The target is a MoaD/ThiS family protein from Acidobacteriota.

Target sequence: MPKIHVAAIGMARKLVGFSQRTIDFSGETVADLLRALNTVDGRTLYANLVCEGKLRGDYAILVNGMSLTAEQLETRLEGGDEVVTMAILRHLHGG

Starting minibinder sequence: SKLKRKFRKKLRKVIRKARKKLDKVESMDLSDSKDLQEERRDLKGIFRKIKELFSEFQAVEDEKSVKRLYRRIMQAARLFNYVAKHVFGVN

Predicted complex (target, then binder):
């Protein structure tokens, strides 16, 4: 059973209402995972971060340390025998 | 082993570079931003995790564990570097 460790970093904690959480995940894709997580306003994390297939420009999703494009949200989570990590981060300054 | 020595050399370089970035972030005056102070604590926590995983890496010899821990450390290092760059502007 794949386990996903989800970490909200900095300002992202205010969006999701937790610092970290490990879940047993039964979906297939990163997008499925984002739909399974709620934000403090009652909407899904997907609804908060994704509009018309595009990730908000002020947020990043990292899976196993790799930031994702919107196209990669529909890729399959591949955990194997290891825990998959996901980090949610808000950009505080333009780069 | 030869693989472990190769990975250890790479990891030491990665950790050294991360320490330098952390030092830069630690020297920043963040007195006007409680949010950035919190982000700096998060960044330090990620670095601590990298060091903990490196200690575990040093203690294992079997190829499967060596590869797994190398992968985990590199994943944590990528997250560290991403936060340093995109939150603090430190490359």
């Amino acid at each position: 059973m794949p386990k996903i460790h989800v970490a909200a970093i900095g300002m992202a904690r205010k969006l999701v209402g937790f610092s970290q959480r490990t879940i047993d995940f039964s979906g297939e894709t990163v997008a499925d995972l984002l739909r399974a997580l709620n934000t403090v306003d009652g909407r899904t994390l997907y609804a908060n971060l994704v509009c018309e297939g595009k990730l908000r420009g002020d947020y990043a999703i990292l899976v196993n340390g790799m930031s994702l494009t919107a196209e990669q949200l529909e890729t399959r989570l591949e955990g194997g025998d290891e825990v998959v990590t996901m980090a949610i981060l808000r950009h505080l300054h333009g780069g | 082993s030869k693989l472990k020595r190769k990975f250890r050399k790479k990891l030491r370089k990665v950790i050294r570079k991360a320490r330098k970035k952390l030092d830069k972030v630690e020297s920043m005056d963040l007195s006007d931003s409680k949010d950035l102070q919190e982000e700096r604590r998060d960044l330090k926590g990620i670095f601590r995790k990298i060091k903990e995983l490196f200690s575990e890496f040093q203690a294992v010899e079997d190829e499967k564990s060596v590869k797994r821990l190398y992968r985990r450390i590199m994943q944590a290092a990528r997250l560290f570097n991403y936060v340093a760059k995109h939150v603090f502007g430190v490359n």

All structures and effects described here were predicted by computation and scored at the binding interface, not measured.

The first candidate, Q75K/L79W/Y82R, was predicted to bind far worse than the starting design. All three positions lay on the binder's third helix. Gln75 had rested against the target's Asn64, Leu79 against Ile9 and Ala87, and Tyr82 against Ala60, Leu62, Ser67 and Leu89, with a hydrogen bond to His91. Added bulk and charge may have suited this largely nonpolar surface poorly, but no reliable complex emerged and no single substitution could be blamed.

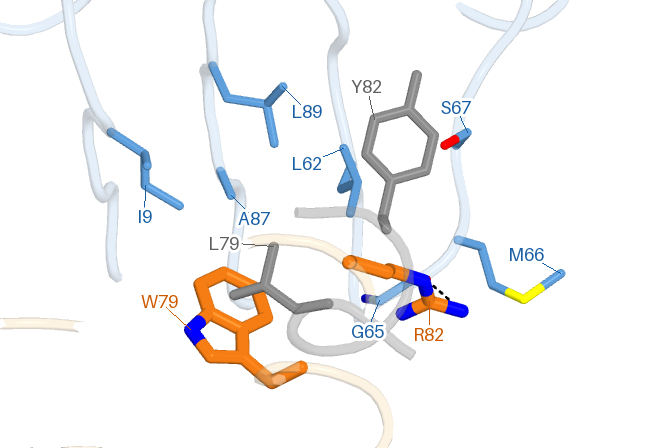
Y82R and L79W near the target's Ile9, Leu62, Ala87 and Leu89, with old side chains in gray, new ones in orange and target residues in blue. Each close-up shows one of several predicted models, with close polar atoms joined by dashes; the text goes by what most predictions agree on, which may be fewer bonds.

With R78F, predicted affinity decreased sharply. Arg78, also on the third helix, had hydrogen-bonded to the backbone of the target's Asn64 and lain along Gly65 and Met66. The new binding mode was uncertain, but a rigid ring with no hydrogen-bond donor was probably a poor substitute for a long, flexible side chain beside this loop.

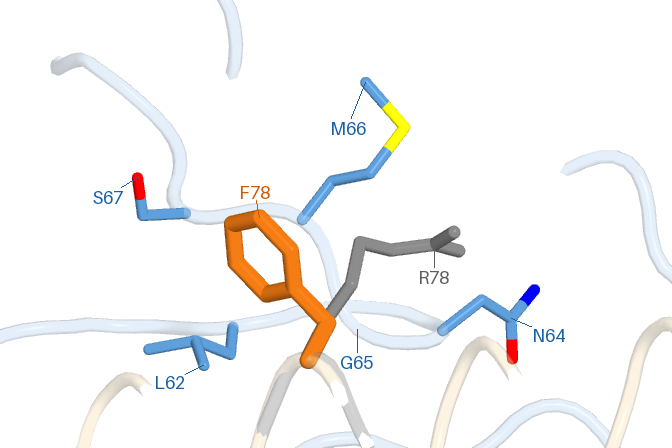
R78F beside the target's Asn64, Gly65 and Met66.

V83E was inferior by the score. The binder's Val83 had only grazed the target's Ile9 and Leu89, and glutamate did the same. The contacts therefore gave no explanation, though a carboxylate near two hydrocarbon side chains may have given up water without finding a partner.

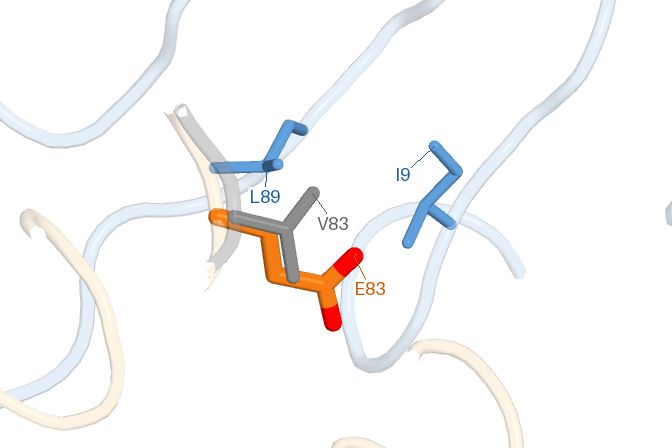
V83E with the target's Ile9 and Leu89.

E38I, on the second helix, left predicted affinity about the same. Glu38 had formed a salt bridge with the target's Arg13, whereas isoleucine leaned on Gly10. The binder's Arg41 now sat near the like-charged Arg13, and its Asp42 lost contact with Ile9. The salt bridge seemed dispensable, or the new packing offset its loss. The starting design remained the current lead.

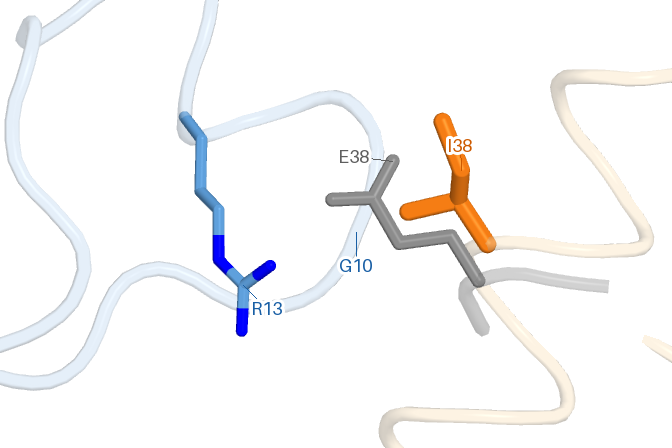
E38I next to the target's Gly10 and Arg13.

The candidate D35N/D42P/R78G was predicted to bind much worse. Asp35 had touched the target's Met11 and paired with Lys14. Asp42 had contacted Ile9, hydrogen-bonded to the Gly10 backbone and paired with Arg13, while Arg78 had held the loop at Asn64. No dependable pose was found. Besides removing these charges, the substitutions put proline and glycine into helices, which both tend to destabilize, so several causes were possible.

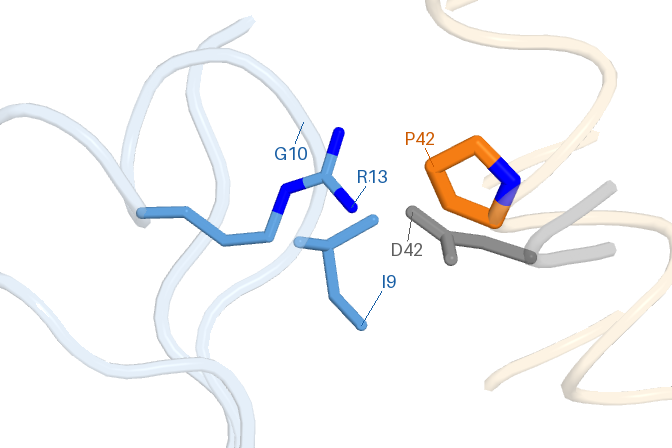
D42P with the target's Ile9, Gly10 and Arg13.

Q75H increased predicted affinity. Like the glutamine before it, histidine lay against the target's Asn64, and the binder's Val83 now made firmer contact with Leu89. The flat, polar ring may have seated the third helix more snugly. This candidate became the current lead.

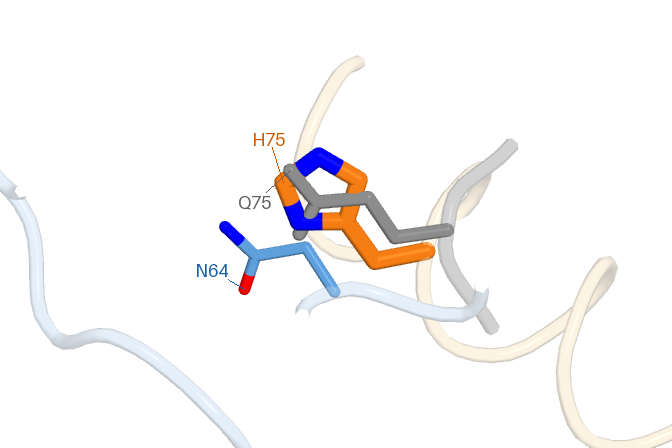
Q75H beside the target's Asn64.

E61D made no appreciable difference to the score. The position lay in a binder loop, where neither acid kept contact with the target, and the substitution was not retained.

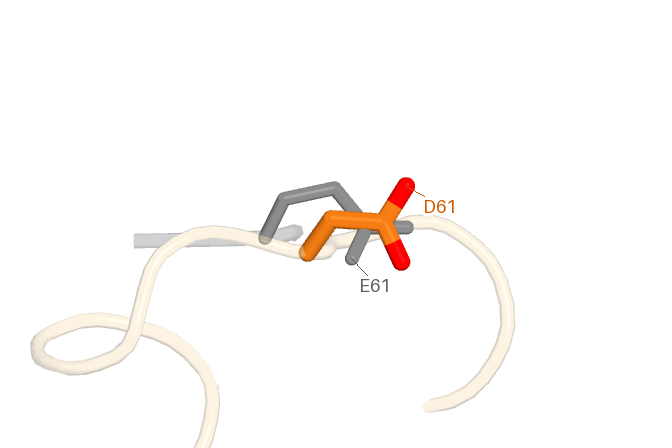
E61D, with no target residue close enough to be drawn.

V87T was superior by the score and was carried forward. Near the end of the third helix, Val87 had packed against the target's Leu92, while threonine only brushed Leu89 and Leu92. The lighter contact did not account for the gain. One possibility was that a hydroxyl, on a side chain of similar shape, was more comfortable at the edge of the interface.

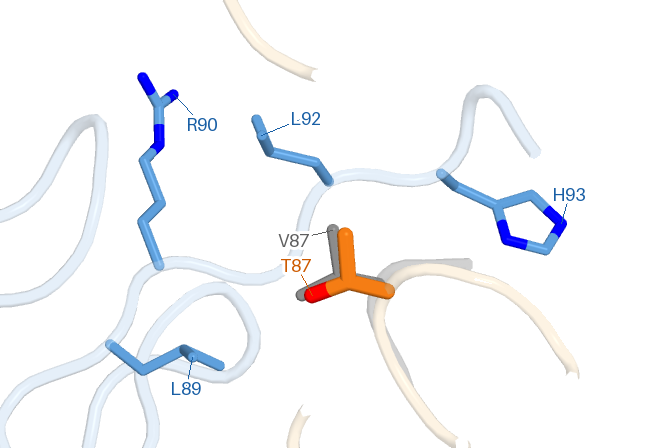
V87T near the target's Leu89, Arg90, Leu92 and His93.

Predicted binding was essentially unchanged by K24R, which was set aside. This first-helix position kept its positive charge and had no lasting contact with the target in either form.

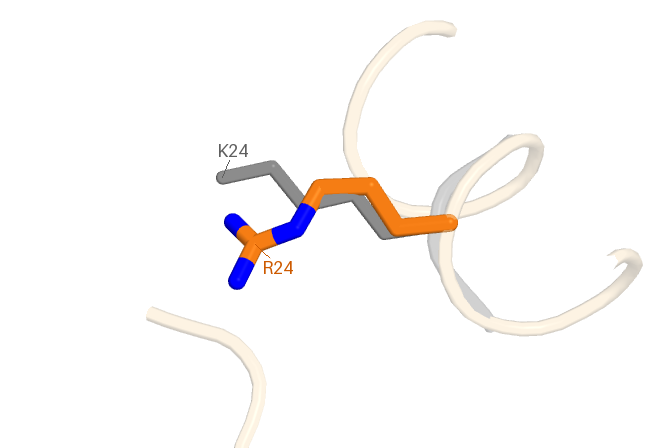
K24R, with no target residue near enough to show.

L36W scored about level with the current lead and was not kept. On the second helix, tryptophan met the target's Leu92 just as leucine had, so the larger ring found no new partner. The binder's Arg78 lost its hydrogen bond to the Asn64 backbone without an evident net cost.

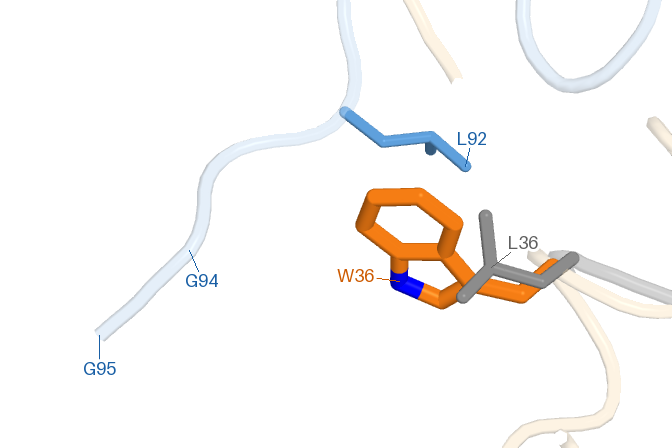
L36W with the target's Leu92, Gly94 and Gly95.

With D35P, predicted affinity held steady, and the current lead stood. Asp35 had by then only a packing contact with the target's Met11, and proline traded it for one with Leu92. The position lay near the start of the second helix, where proline is usually easier to accommodate.

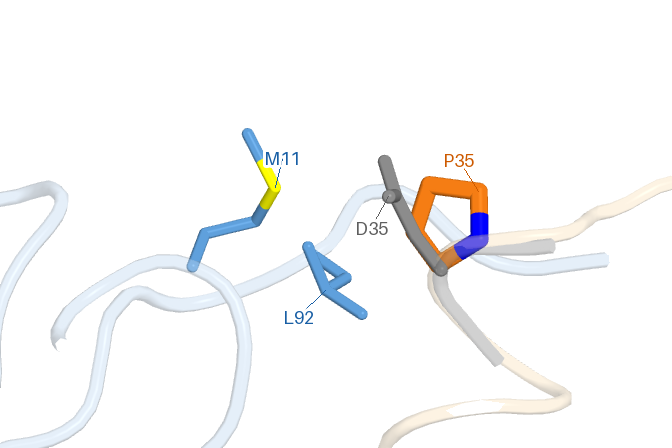
D35P near the target's Met11 and Leu92.

Y82F was predicted to bind worse. Phenylalanine kept the tyrosine's contacts with the target's Ala60, Leu62, Ser67, Leu89 and His91, and the earlier hydrogen bond to His91 was already absent from the current lead. The binder's Arg78 lost its backbone hydrogen bond, but that had also happened with L36W at no net cost. The hydroxyl thus appeared to matter for a reason the contacts did not reveal.

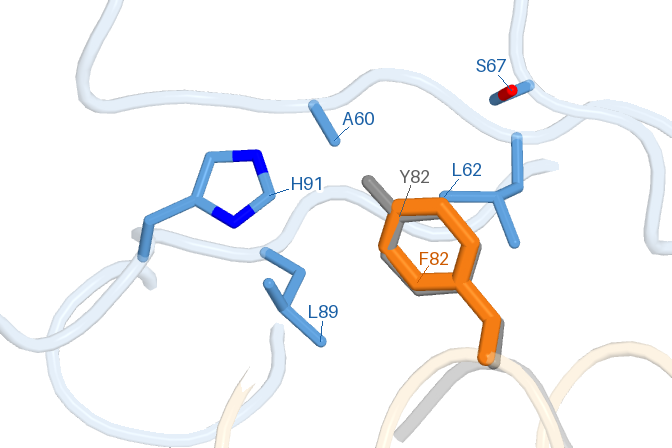
Y82F among the target's Ala60, Leu62, Ser67, Leu89 and His91.

D42E decreased predicted affinity. Glutamate preserved the salt bridge with the target's Arg13 and touched Gly10, but lost aspartate's contact with Ile9 and its hydrogen bond to the Gly10 backbone. The binder's Asp35, Glu38 and Glu39 also lost contacts, while Arg68, Arg72 and His75 moved against the target's Val83. The extra methylene may have pushed the second helix away, suggesting that length mattered here as well as charge.

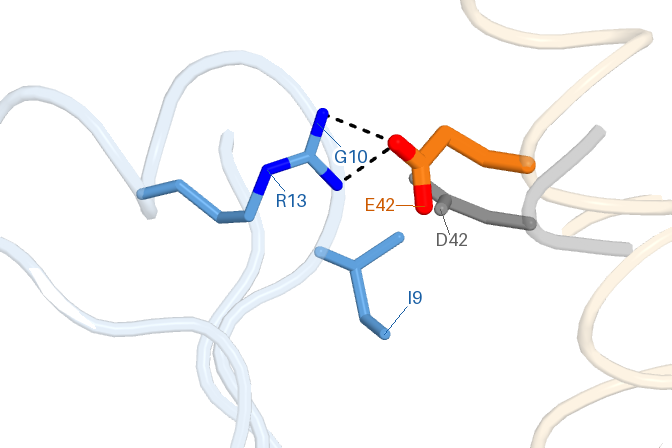
D42E beside the target's Ile9, Gly10 and Arg13.

L36S/E39D/V83P was far inferior by the score. Leu36 had pressed on the target's Leu92, and Glu39 on Gly10 and Leu92, but their shorter replacements hardly reached the surface. Proline skimmed Leu89 as valine had and may have distorted the third helix. The binder's Glu38 lost its packing on Arg13 and Leu79 its packing on Ala87. A restored salt bridge from Asp35 to the target's Lys14 and closer contact of Thr87 with Leu92 evidently did not compensate.

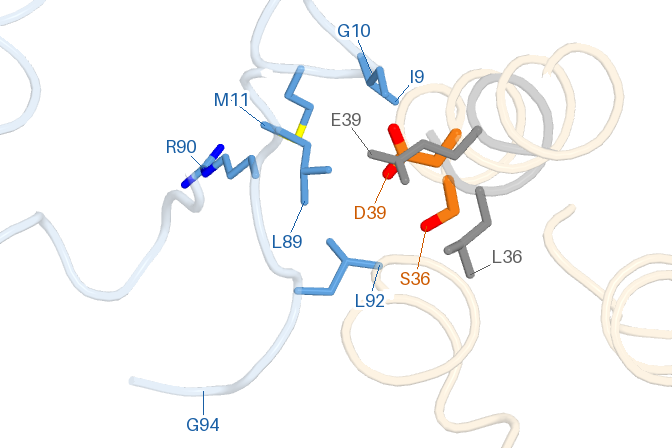
E39D and L36S near the target's Ile9, Gly10, Met11 and Leu92.

I15T/L36K/L79T was predicted to bind better and became the current lead. Position 15, on the first helix, stayed clear of the target, and Lys36 made only a glancing contact with Leu92. Where Leu79 had rested on the target's Ala87, threonine rested on Leu62. The binder's His75 gained a hydrogen bond to Thr85, Glu39 reached Ile9, and Glu38 shifted its packing from Arg13 to Gly10. A smaller residue at 79 may have let the helices settle closer, although the three substitutions were not tested separately.

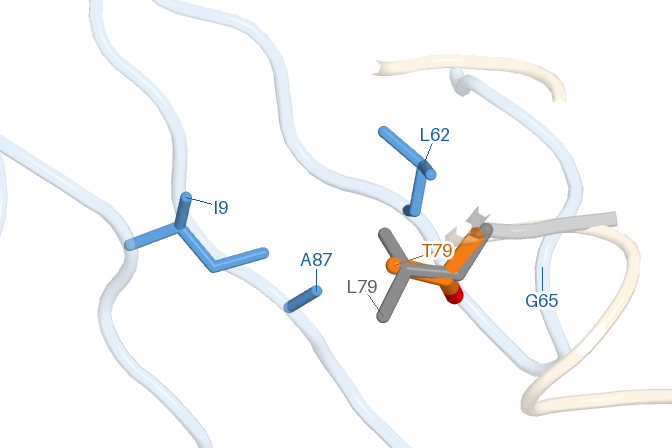
L79T with the target's Ile9, Leu62, Gly65 and Ala87.

Predicted affinity fell steeply with R71Q/R72N/R78T, all on the third helix. Arg71 had been only loosely near the target's Asp81 and Glu82, and glutamine stayed marginal. Asn72 lost the arginine's contact with the target's Val83. Thr78 still touched Gly65 but made no hydrogen bond to the Asn64 backbone, and the bond from His75 to Thr85 also disappeared. Shorter reach and less positive charge near the target's acidic loop could both have contributed.

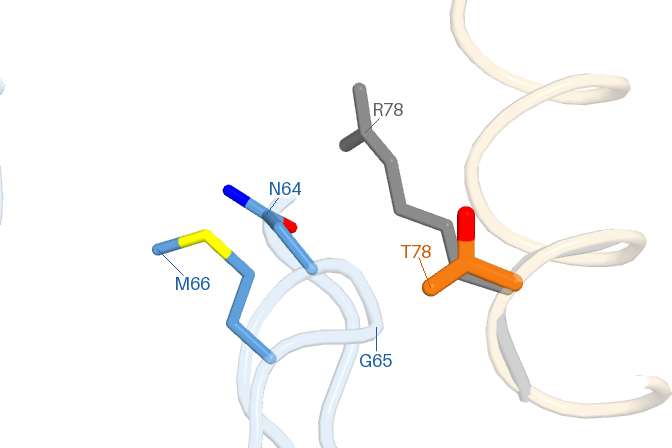
R78T next to the target's Asn64, Gly65 and Met66.

The candidate E39K/I46A/Y82F was predicted to bind far worse. Glu39 had lain across the target's Ile9, Gly10 and Leu92, whereas lysine touched Gly10 and Leu89 and hydrogen-bonded to the Arg90 backbone. Ala46 lost isoleucine's faint contact with Ile9. Phe82 kept the tyrosine's partners and added His91. Y82F had already been unfavorable alone, and the charge reversal and reduced cover over Ile9 may have deepened the loss.

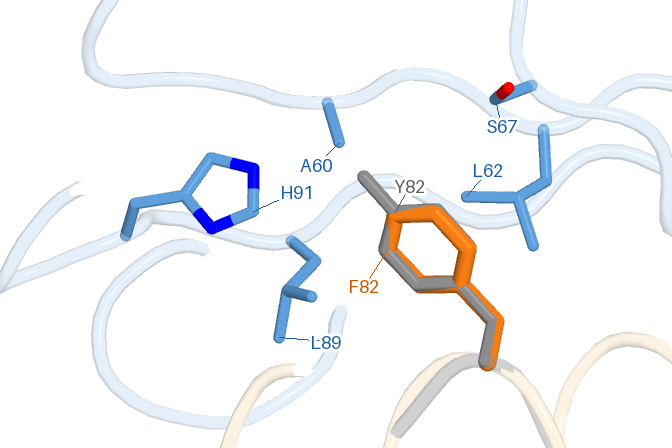
Y82F with the target's Ala60, Leu62, Ser67, Leu89 and His91.

D23N had no clear effect on predicted affinity and was dropped. It removed a charge from the first helix, at a position where neither side chain engaged the target.

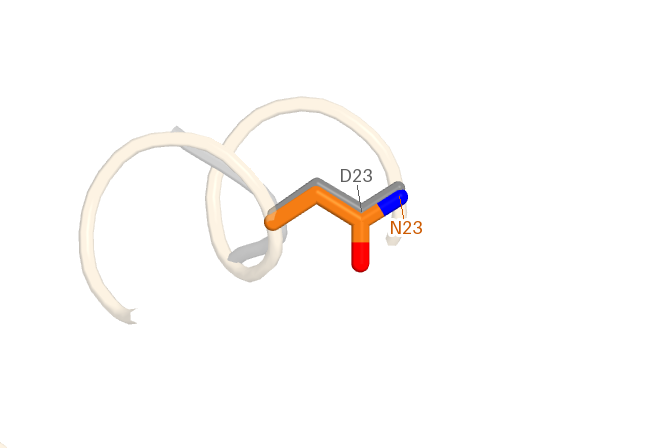
D23N, with no target residue within drawing range.

E61D, now made in the newer lead, was again neutral by the score and was not adopted. The loop residue still had no stable contact with the target.

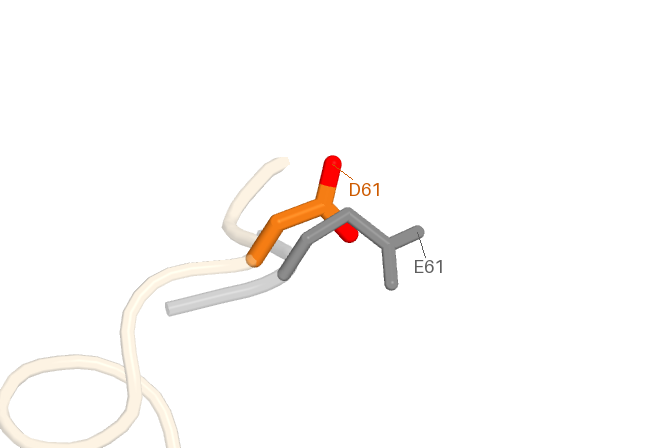
E61D, with no target residue close enough to appear.

The best design overall carried I15T/L36K/Q75H/L79T/V87T. It was predicted to bind far better than the starting design, and its interface was modelled with confidence.

Final sequence: SKLKRKFRKKLRKVTRKARKKLDKVESMDLSDSKDKQEERRDLKGIFRKIKELFSEFQAVEDEKSVKRLYRRIMHAARTFNYVAKHTFGVN

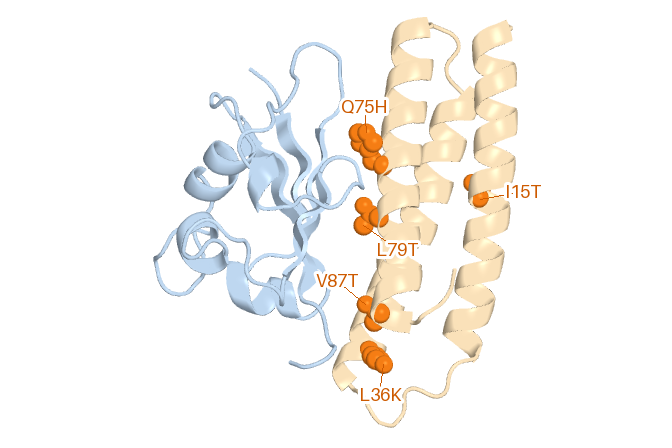
The whole final complex, with the target in pale blue, the binder in pale orange and the side chains that differ from the start as orange spheres.

Taken together, the predictions favored a binder that engaged this target through its second and third helices. On the second, they favored a short acid, Asp42, reaching both the target's Gly10 backbone and Arg13. Glu39 lay over Ile9, Gly10 and Leu92, and was replaced only within unfavorable combinations. Positions 35, 36 and 38 were more tolerant.

On the third helix, the predictions favored tyrosine at 82 over the target's Ala60, Leu62, Ser67 and Leu89, arginine at 78 along Asn64 and Gly65, histidine at 75 against Asn64 and Thr85, and threonine at 87 on the rim. Threonine at 79, against Leu62, was supported only as part of a combination. The binder's Arg68 and Arg72 added contact with the target's Val83.

The changes to avoid, by these predictions, were lengthening Asp42, removing the hydroxyl of Tyr82, placing an acid at binder position 83, and replacing Arg78, which was lost only in candidates that scored far worse. Proline within the body of either helix appeared only in strongly unfavorable combinations, and conservative single substitutions away from the interface brought no predicted gain.